# A nanobody against a DUF3168 domain-containing protein

The binder covers a helix and the neighboring strands of a DUF3168 domain-containing protein from Alphaproteobacteria, along with nearby loops. This surface mixes charged side chains, hydrophobic ones and strand backbone.

Target sequence: MRELSGDATSVLLRALGRRLGAAEWRIENLASDEWASVTFTGARHAVTLILGGADAAANADRFLDGLEAAEFRLRGHILADIALVQREDGMESVRLRIEALTVEES

Starting nanobody: QVQLQESGGGLVQAGGSLRLSCAASGRDFRVLLMGWYRQAPGKERELVATILDDALFTYADSVRGRFTIARDNAKNTVYLQMNSLNPEDTAVYYCNAIIRDFVTGRVNNYWGQGTQVTVSS

Structure prediction before any mutation:
Amino acid sequence: MRELSGDATSVLLRALGRRLGAAEWRIENLASDEWASVTFTGARHAVTLILGGADAAANADRFLDGLEAAEFRLRGHILADIALVQREDGMESVRLRIEALTVEES
Amino acid sequence: QVQLQESGGGLVQAGGSLRLSCAASGRDFRVLLMGWYRQAPGKERELVATILDDALFTYADSVRGRFTIARDNAKNTVYLQMNSLNPEDTAVYYCNAIIRDFVTGRVNNYWGQGTQVTVSS
Repeated sequence: MRELSGDATSVLLRALGRRLGAAEWRIENLASDEWASVTFTGARHAVTLILGGADAAANADRFLDGLEAAEFRLRGHILADIALVQREDGMESVRLRIEALTVEES
Repeated sequence: QVQLQESGGGLVQAGGSLRLSCAASGRDFRVLLMGWYRQAPGKERELVATILDDALFTYADSVRGRFTIARDNAKNTVYLQMNSLNPEDTAVYYCNAIIRDFVTGRVNNYWGQGTQVTVSS
């Protein structure tokens, strides 16, 4: 598949999926709100991930390690900020609330 | 107004195969992610498989190696090929999609009505 400039939500989800690798994961909730200024167009994203399986906690640790400094390839967009907002550990799951800010490359 | 419709369920003997399909229909939307979940009587709904845009997919451990998820973006359709079925796979199978609705500008989860898969021994 050829990567072209596309929807910010799609490219963000793809980048997060690559970082999660072989982990069992799913999206519990996702909201993306577009914003624009005189200079920039972008989006704010709130993503709730559920990591499952016996290795959920270890996979969450790996995903979060270095997350805020990680270099994400978002074709057509720049990741301006990404942060863990909340983590909740269950018996065989981990819930992660992530917030991200993307800016369109023009 | 976006709707998901599953098809392909039914009764099958143990060791057999089924292929489920789920199509998203409506106006002014984009499917971002699709997946399959299942729910057996008296149990909670559980993940079976998800697929992102073509290249990234995940499977529950209980179906790895037996089930294959695939997606046709031109048709907004996801497929689940289920091989080597056993009675423990008996459940209602639900299609799930994360969809951007361009009318509202929002991204939400959408669920199908479900299709019954029954595996006899």

Numbering is sequential along each chain, with no antibody scheme. All structures and binding changes come from a model's predictions, and none is measured. Each variant is built on, and compared with, the best design so far.

## 1. T58S

Binder Thr58, in CDR2, only grazes target Ala23, Glu24 and Trp25. With serine there, the modelled interaction gets much stronger. Ser58 hydrogen-bonds to the backbone of Ala23 and Trp25 and rests against Trp25. Binder Thr50 also reaches Trp25 and Leu47 meets target Arg26, although binder Asp61 comes close to the like-charged Glu24. Removing the methyl group probably lets the hydroxyl approach the target backbone. T58S is carried forward.

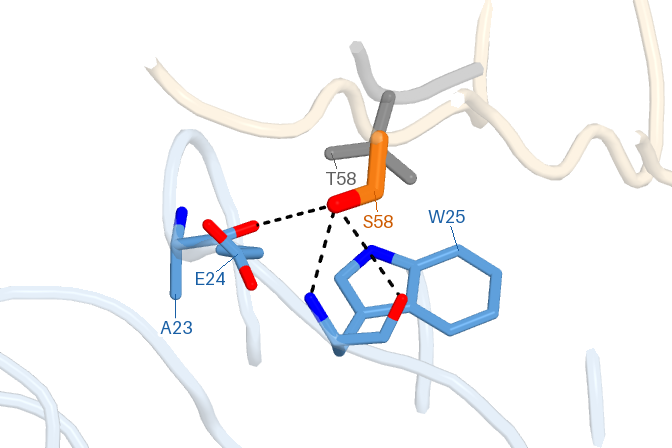
T58S beside target Ala23, Glu24 and Trp25, with the old side chain gray, the new one orange and target residues blue. Throughout, dashed lines are the polar contacts of just the one model drawn; the text counts only contacts that most of the models share.

## 2. R100Y

In CDR3, binder Arg100 makes a salt bridge with target Asp7 and a hydrogen bond to Thr9. Tyrosine leaves computed binding about level. Tyr100 hydrogen-bonds to the backbone of target Arg2 and lies against Arg2, Ser5 and Gly6, while binder Phe102 reaches Glu3. These contacts may offset the lost ones. Arg100 stays.

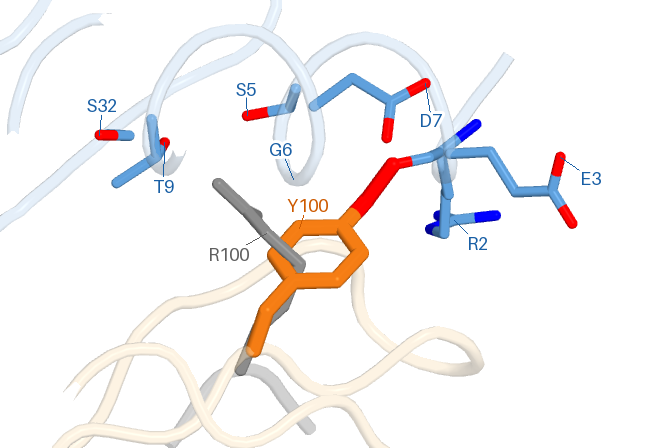
R100Y with target Arg2, Ser5, Gly6, Asp7 and Thr9.

## 3. S58N

Asparagine replaces binder Ser58, which bonds to the backbone of target Ala23 and Trp25. The variant is predicted to bind far worse. Asn58 keeps the Trp25 contacts but loses the Ala23 bond, and binder Thr50 leaves Trp25. A new salt bridge between binder Arg106 and target Asp33 does not compensate. The amide is probably too large to sit as serine does.

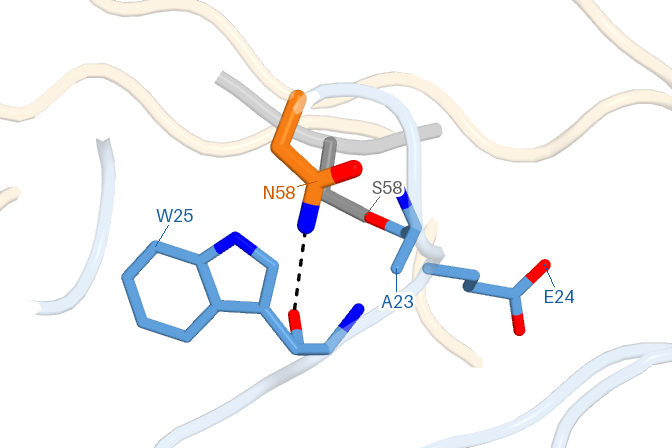
S58N next to target Ala23, Glu24 and Trp25.

## 4. S58R

The same serine, held against the backbone of target Ala23 and Trp25, becomes arginine. Computed binding goes down sharply. The model cannot place this binder reliably, so its contacts are unknown. A long, charged side chain plausibly has no room so near the strand.

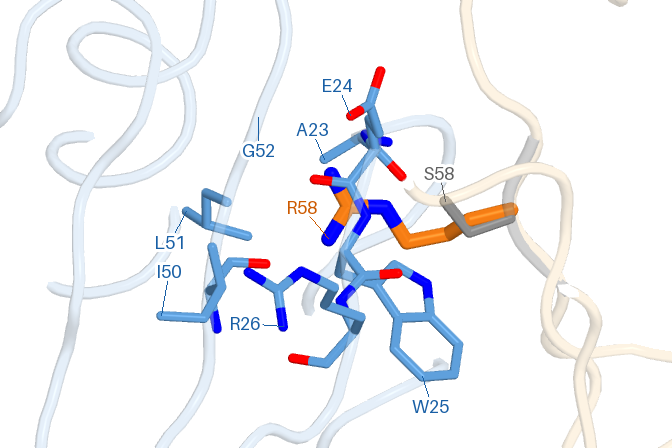
S58R laid onto the earlier design's pose, with target Ala23, Glu24, Trp25 and Arg26.

## 5. L32D, F57I, Y59F

Binder Leu32, in CDR1, leans on target Thr9, while Phe57 and Tyr59 in CDR2 brush Trp25 and Glu24, respectively. Together, the mutations are computed to be strongly unfavorable. Asp32 only skims Thr9, Ser10 and Leu13, and Ile57 and Phe59 hold no lasting contact. Binder Arg100 loses its salt bridge to Asp7, and Leu56 leaves Gly17. A carboxylate near the hydrophobic Leu13 could be costly, but no mutation is isolated here.

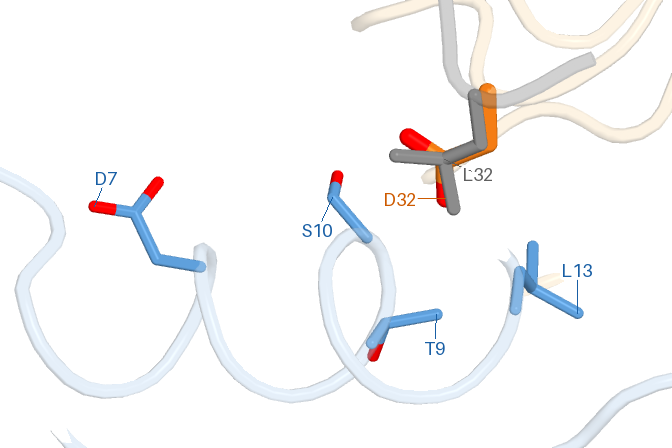
L32D near target Asp7, Thr9, Ser10 and Leu13.

## 6. R30K

Binder Arg30, in CDR1, lies against target Asp7. Swapping it for lysine is predicted to make little difference to binding. Lys30 touches the same aspartate, so either long, positive side chain seems to serve. Arg30 is retained.

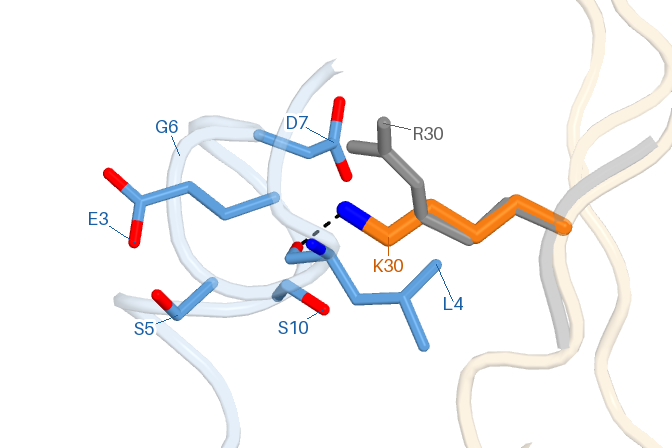
R30K with target Ser5, Gly6, Asp7 and Ser10.

## 7. R30Y, S58V, Y59Q

These mutations replace binder Arg30 at target Asp7, Ser58 at the backbone of Ala23 and Trp25, and Tyr59 at the fringe of Glu24. The modelled interaction gets much weaker. Tyr30 only grazes Ser10, and Gln59 has no stable partner. Val58 still touches Trp25 but has no hydroxyl to bond with, and binder Leu47 and Thr50 leave Arg26 and Trp25. Losing the serine is a likely contributor, though the other mutations may share responsibility.

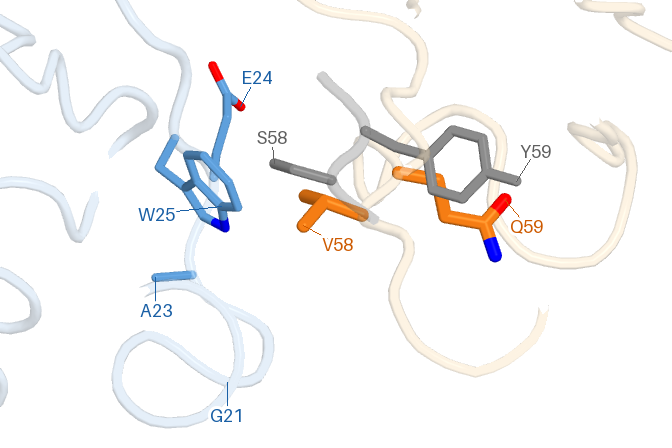
S58V and Y59Q beside target Ala23, Glu24 and Trp25.

## 8. F57Y

Binder Phe57, in marginal contact with target Trp25, gains a hydroxyl. Computed binding hardly moves. Tyr57 is just as peripheral, and its hydroxyl apparently finds no partner. The mutation is not kept.

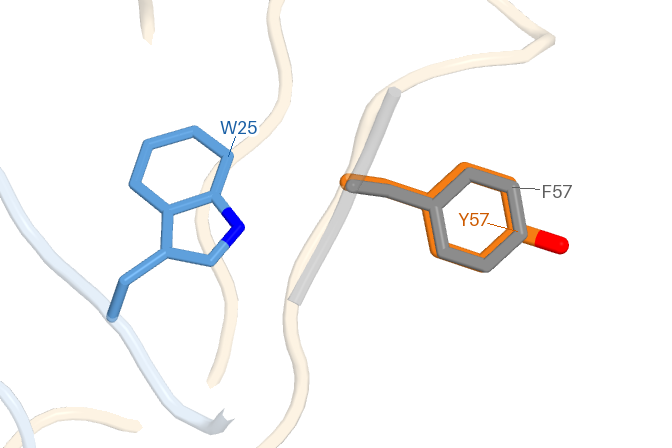
F57Y near target Trp25.

## 9. L56T

In CDR2, binder Leu56 lies along the target helix at Arg14, Gly17 and Arg18. Threonine is predicted to diminish binding. Thr56 reaches only Gly17, although binder Asp54 now touches Arg14 and Asp61 makes a backbone hydrogen bond to Glu24. Glycine leaves an open spot on a helix, and leucine is probably long enough to cover both it and the flanking arginine stems.

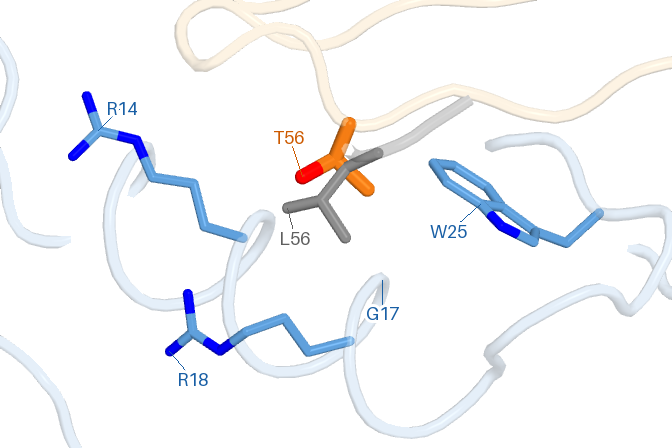
L56T with target Arg14, Gly17, Arg18 and Trp25.

## 10. D53M

Binder Asp53, in CDR2, forms a salt bridge with target Arg14. With methionine in its place, the design is predicted to bind much worse. No dependable binding orientation emerges. Methionine cannot pair with the arginine's charge, which suggests that this bridge helps anchor CDR2 to the helix.

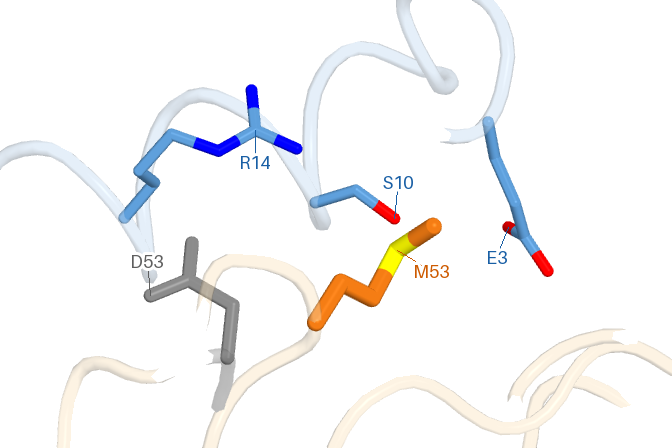
D53M near target Glu3, Ser10 and Arg14.

## 11. L32R

Arginine takes the place of binder Leu32, which rests on target Thr9. Computed binding goes down steeply, and the position of the binder becomes uncertain. Extra length or charge may be hard to accommodate against the helix. Taken with the variant containing Asp32, this suggests that the site prefers an uncharged side chain.

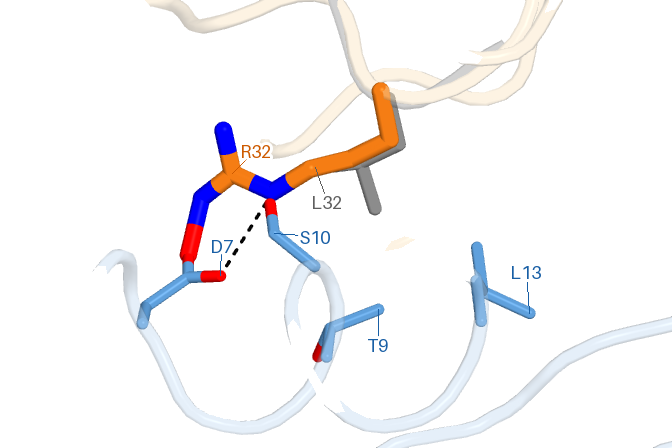
L32R with target Asp7, Thr9, Ser10 and Leu13.

## 12. L33F, S58G, Y59F

Binder Leu33, in CDR1, touches target Trp25, Ser58 bonds to the backbone of Ala23 and Trp25, and Tyr59 brushes Glu24. This combination is predicted to diminish binding greatly. The model settles on no trustworthy complex. Added bulk at position 33 and the missing hydroxyl at 58 are both plausible causes, and this variant cannot separate them.

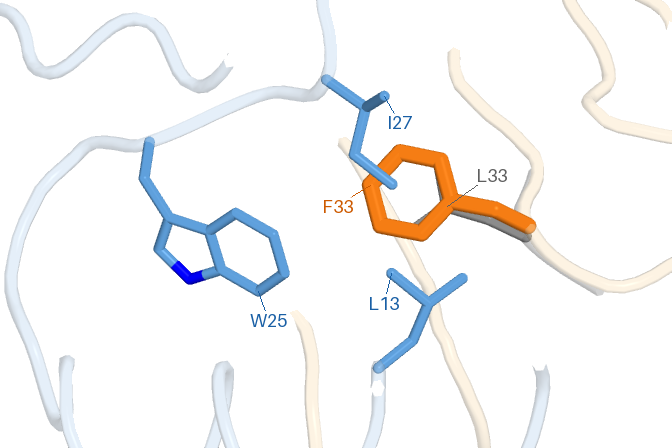
L33F near target Leu13, Trp25 and Ile27.

## 13. L33F

Here only binder Leu33, the neighbor of target Trp25, changes to phenylalanine. The mutation is computed to be highly unfavorable. Phe33 touches Trp25, Arg26 and Ile27, but binder Thr50 loses Trp25 and Leu56 loses Gly17. The ring may prop CDR2 away from the target, gaining local contact at the expense of the overall fit.

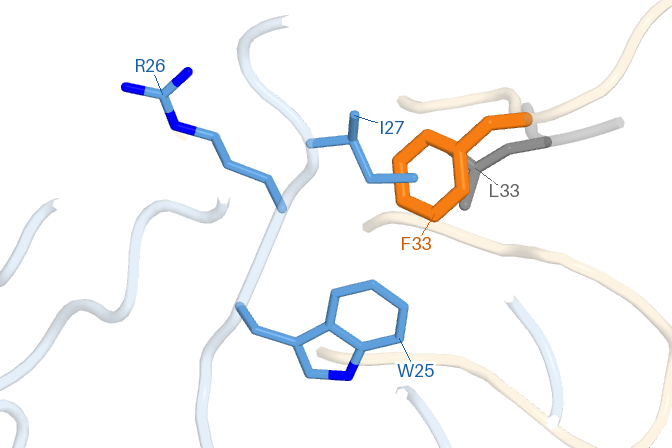
L33F against target Trp25, Arg26 and Ile27.

## 14. V107I

Binder Val107, in CDR3, sits against target Leu30. Isoleucine is predicted to boost binding substantially. Ile107 extends along Leu30, Ala31 and Ser32. Binder Ile98 also reaches Leu30, Leu33 meets Ile27, and Asp61 makes a backbone hydrogen bond to Glu24, while the Leu32 contact with Thr9 and the Arg100 salt bridge with Asp7 drop out. The extra carbon probably covers this hydrophobic stretch of strand more fully. V107I joins T58S in the best design so far.

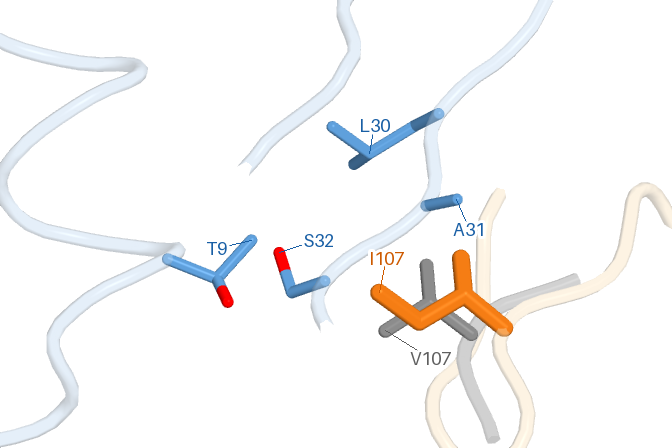
V107I with target Thr9, Leu30, Ala31 and Ser32.

## 15. L33V, R100Y, V103G

Binder Leu33 now touches target Trp25 and Ile27, Arg100 hydrogen-bonds to Thr9, and Val103, in CDR3, has no consistent partner. The modelled interaction stays about as strong after these mutations. Val33 keeps only Ile27, Tyr100 lies against Ser5 and Gly6, and Gly103 stays clear of the target. Binder Thr50 picks up Arg26. Gains and losses may cancel, and the set is not adopted.

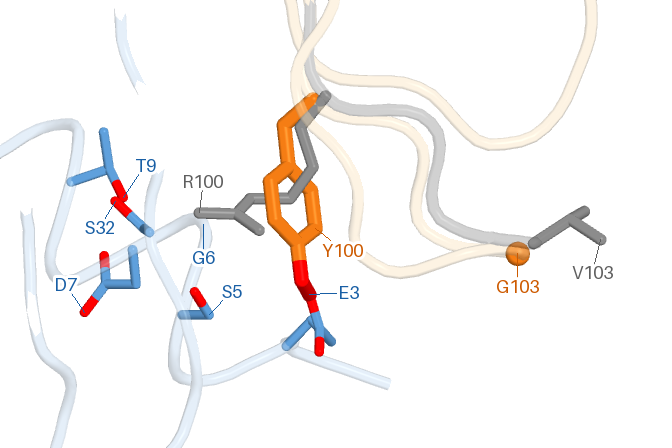
R100Y and V103G, shown with target Ser5, Gly6, Asp7 and Thr9.

## 16. V103G

Binder Val103, which makes no sustained target contact, becomes glycine on its own. Computed binding is essentially unchanged. Gly103 is equally detached, so this side chain seems to contribute little. The best design so far stands.

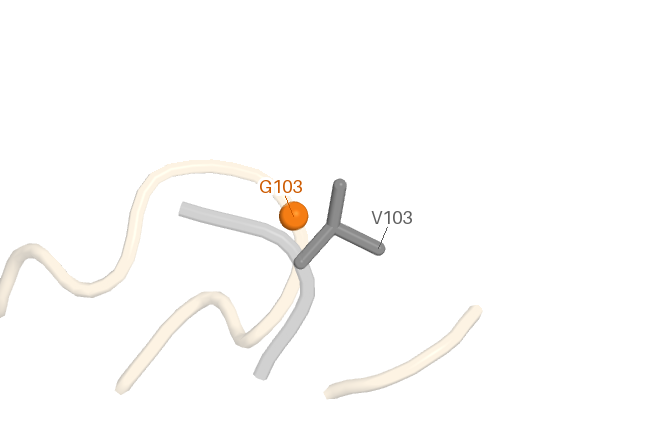
V103G, with no target residue close enough to be drawn.

## 17. L33V, F57A, V103G

This variant shrinks binder Leu33, which touches target Trp25 and Ile27, Phe57, which grazes Trp25, and Val103, which has no regular partner. It is predicted to bind better. Val33 only brushes Leu13 and Ile27, Ala57 remains marginal at Trp25, and Gly103 is still detached. Elsewhere in the binder, Thr50 gains Arg26, Asp53 hydrogen-bonds to Ser10, and Asp54 touches Arg14 as Leu56 leaves it.

Less bulk may let CDR2 settle differently against the target. V103G alone was neutral, but neither L33V nor F57A is isolated, so the credit goes to the combination. All three are carried forward.

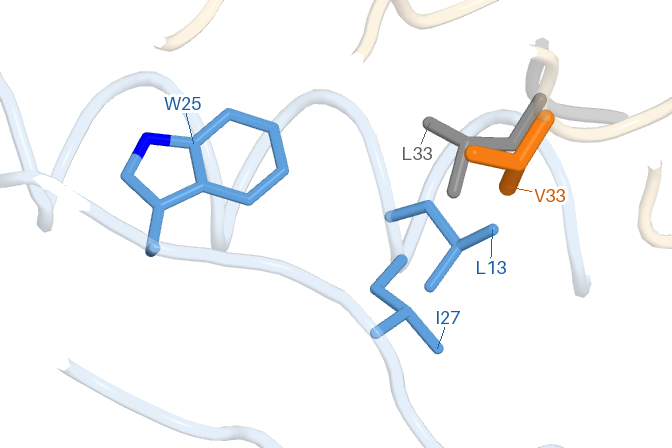
L33V near target Leu13, Trp25 and Ile27.

## What this target wants from a binder

The best design overall carries L33V, F57A, T58S, V103G and V107I. It is predicted to bind far better than the starting nanobody, and the model is confident in its interface.

Final nanobody: QVQLQESGGGLVQAGGSLRLSCAASGRDFRVLVMGWYRQAPGKERELVATILDDALASYADSVRGRFTIARDNAKNTVYLQMNSLNPEDTAVYYCNAIIRDFGTGRINNYWGQGTQVTVSS

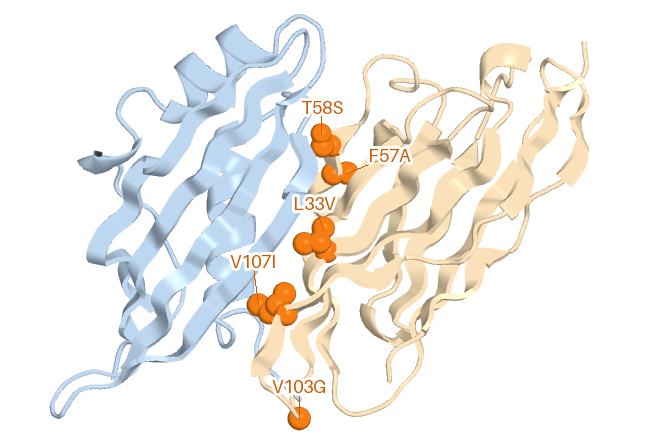
The final complex, with the target pale blue, the binder pale orange and side chains that differ from the start as orange spheres.

Along the target's strands, the predictions favor a close fit. Binder position 58 does best with serine, whose small hydroxyl side chain reaches the backbone of Ala23 and Trp25. Position 107 prefers isoleucine to valine, joining Ile98 over target Leu30. Binder Tyr37, Leu47, Thr50 and Leu52 add packing around Trp25 and Arg26, and Asn109 bonds to the backbone of Glu28, though none of these was varied.

On the helix, the predictions favor acidic groups facing the arginines, with hydrophobic cover alongside. Binder Asp53 pairs with Arg14, the unvaried Asp54 pairs with Arg18, and Leu56 covers Gly17. Near target Asp7 there is more freedom: position 30 accepts arginine or lysine, and position 100 arginine or tyrosine. Positions 57 and 103 can be small, at least in the final combination.

The changes to avoid, by these predictions, are side chains larger than serine at 58, phenylalanine at 33, a charge at 32, loss of the acid at 53 and shortening Leu56 to threonine. A mutation that adds contacts can still lower computed binding if its neighbors lose their fit.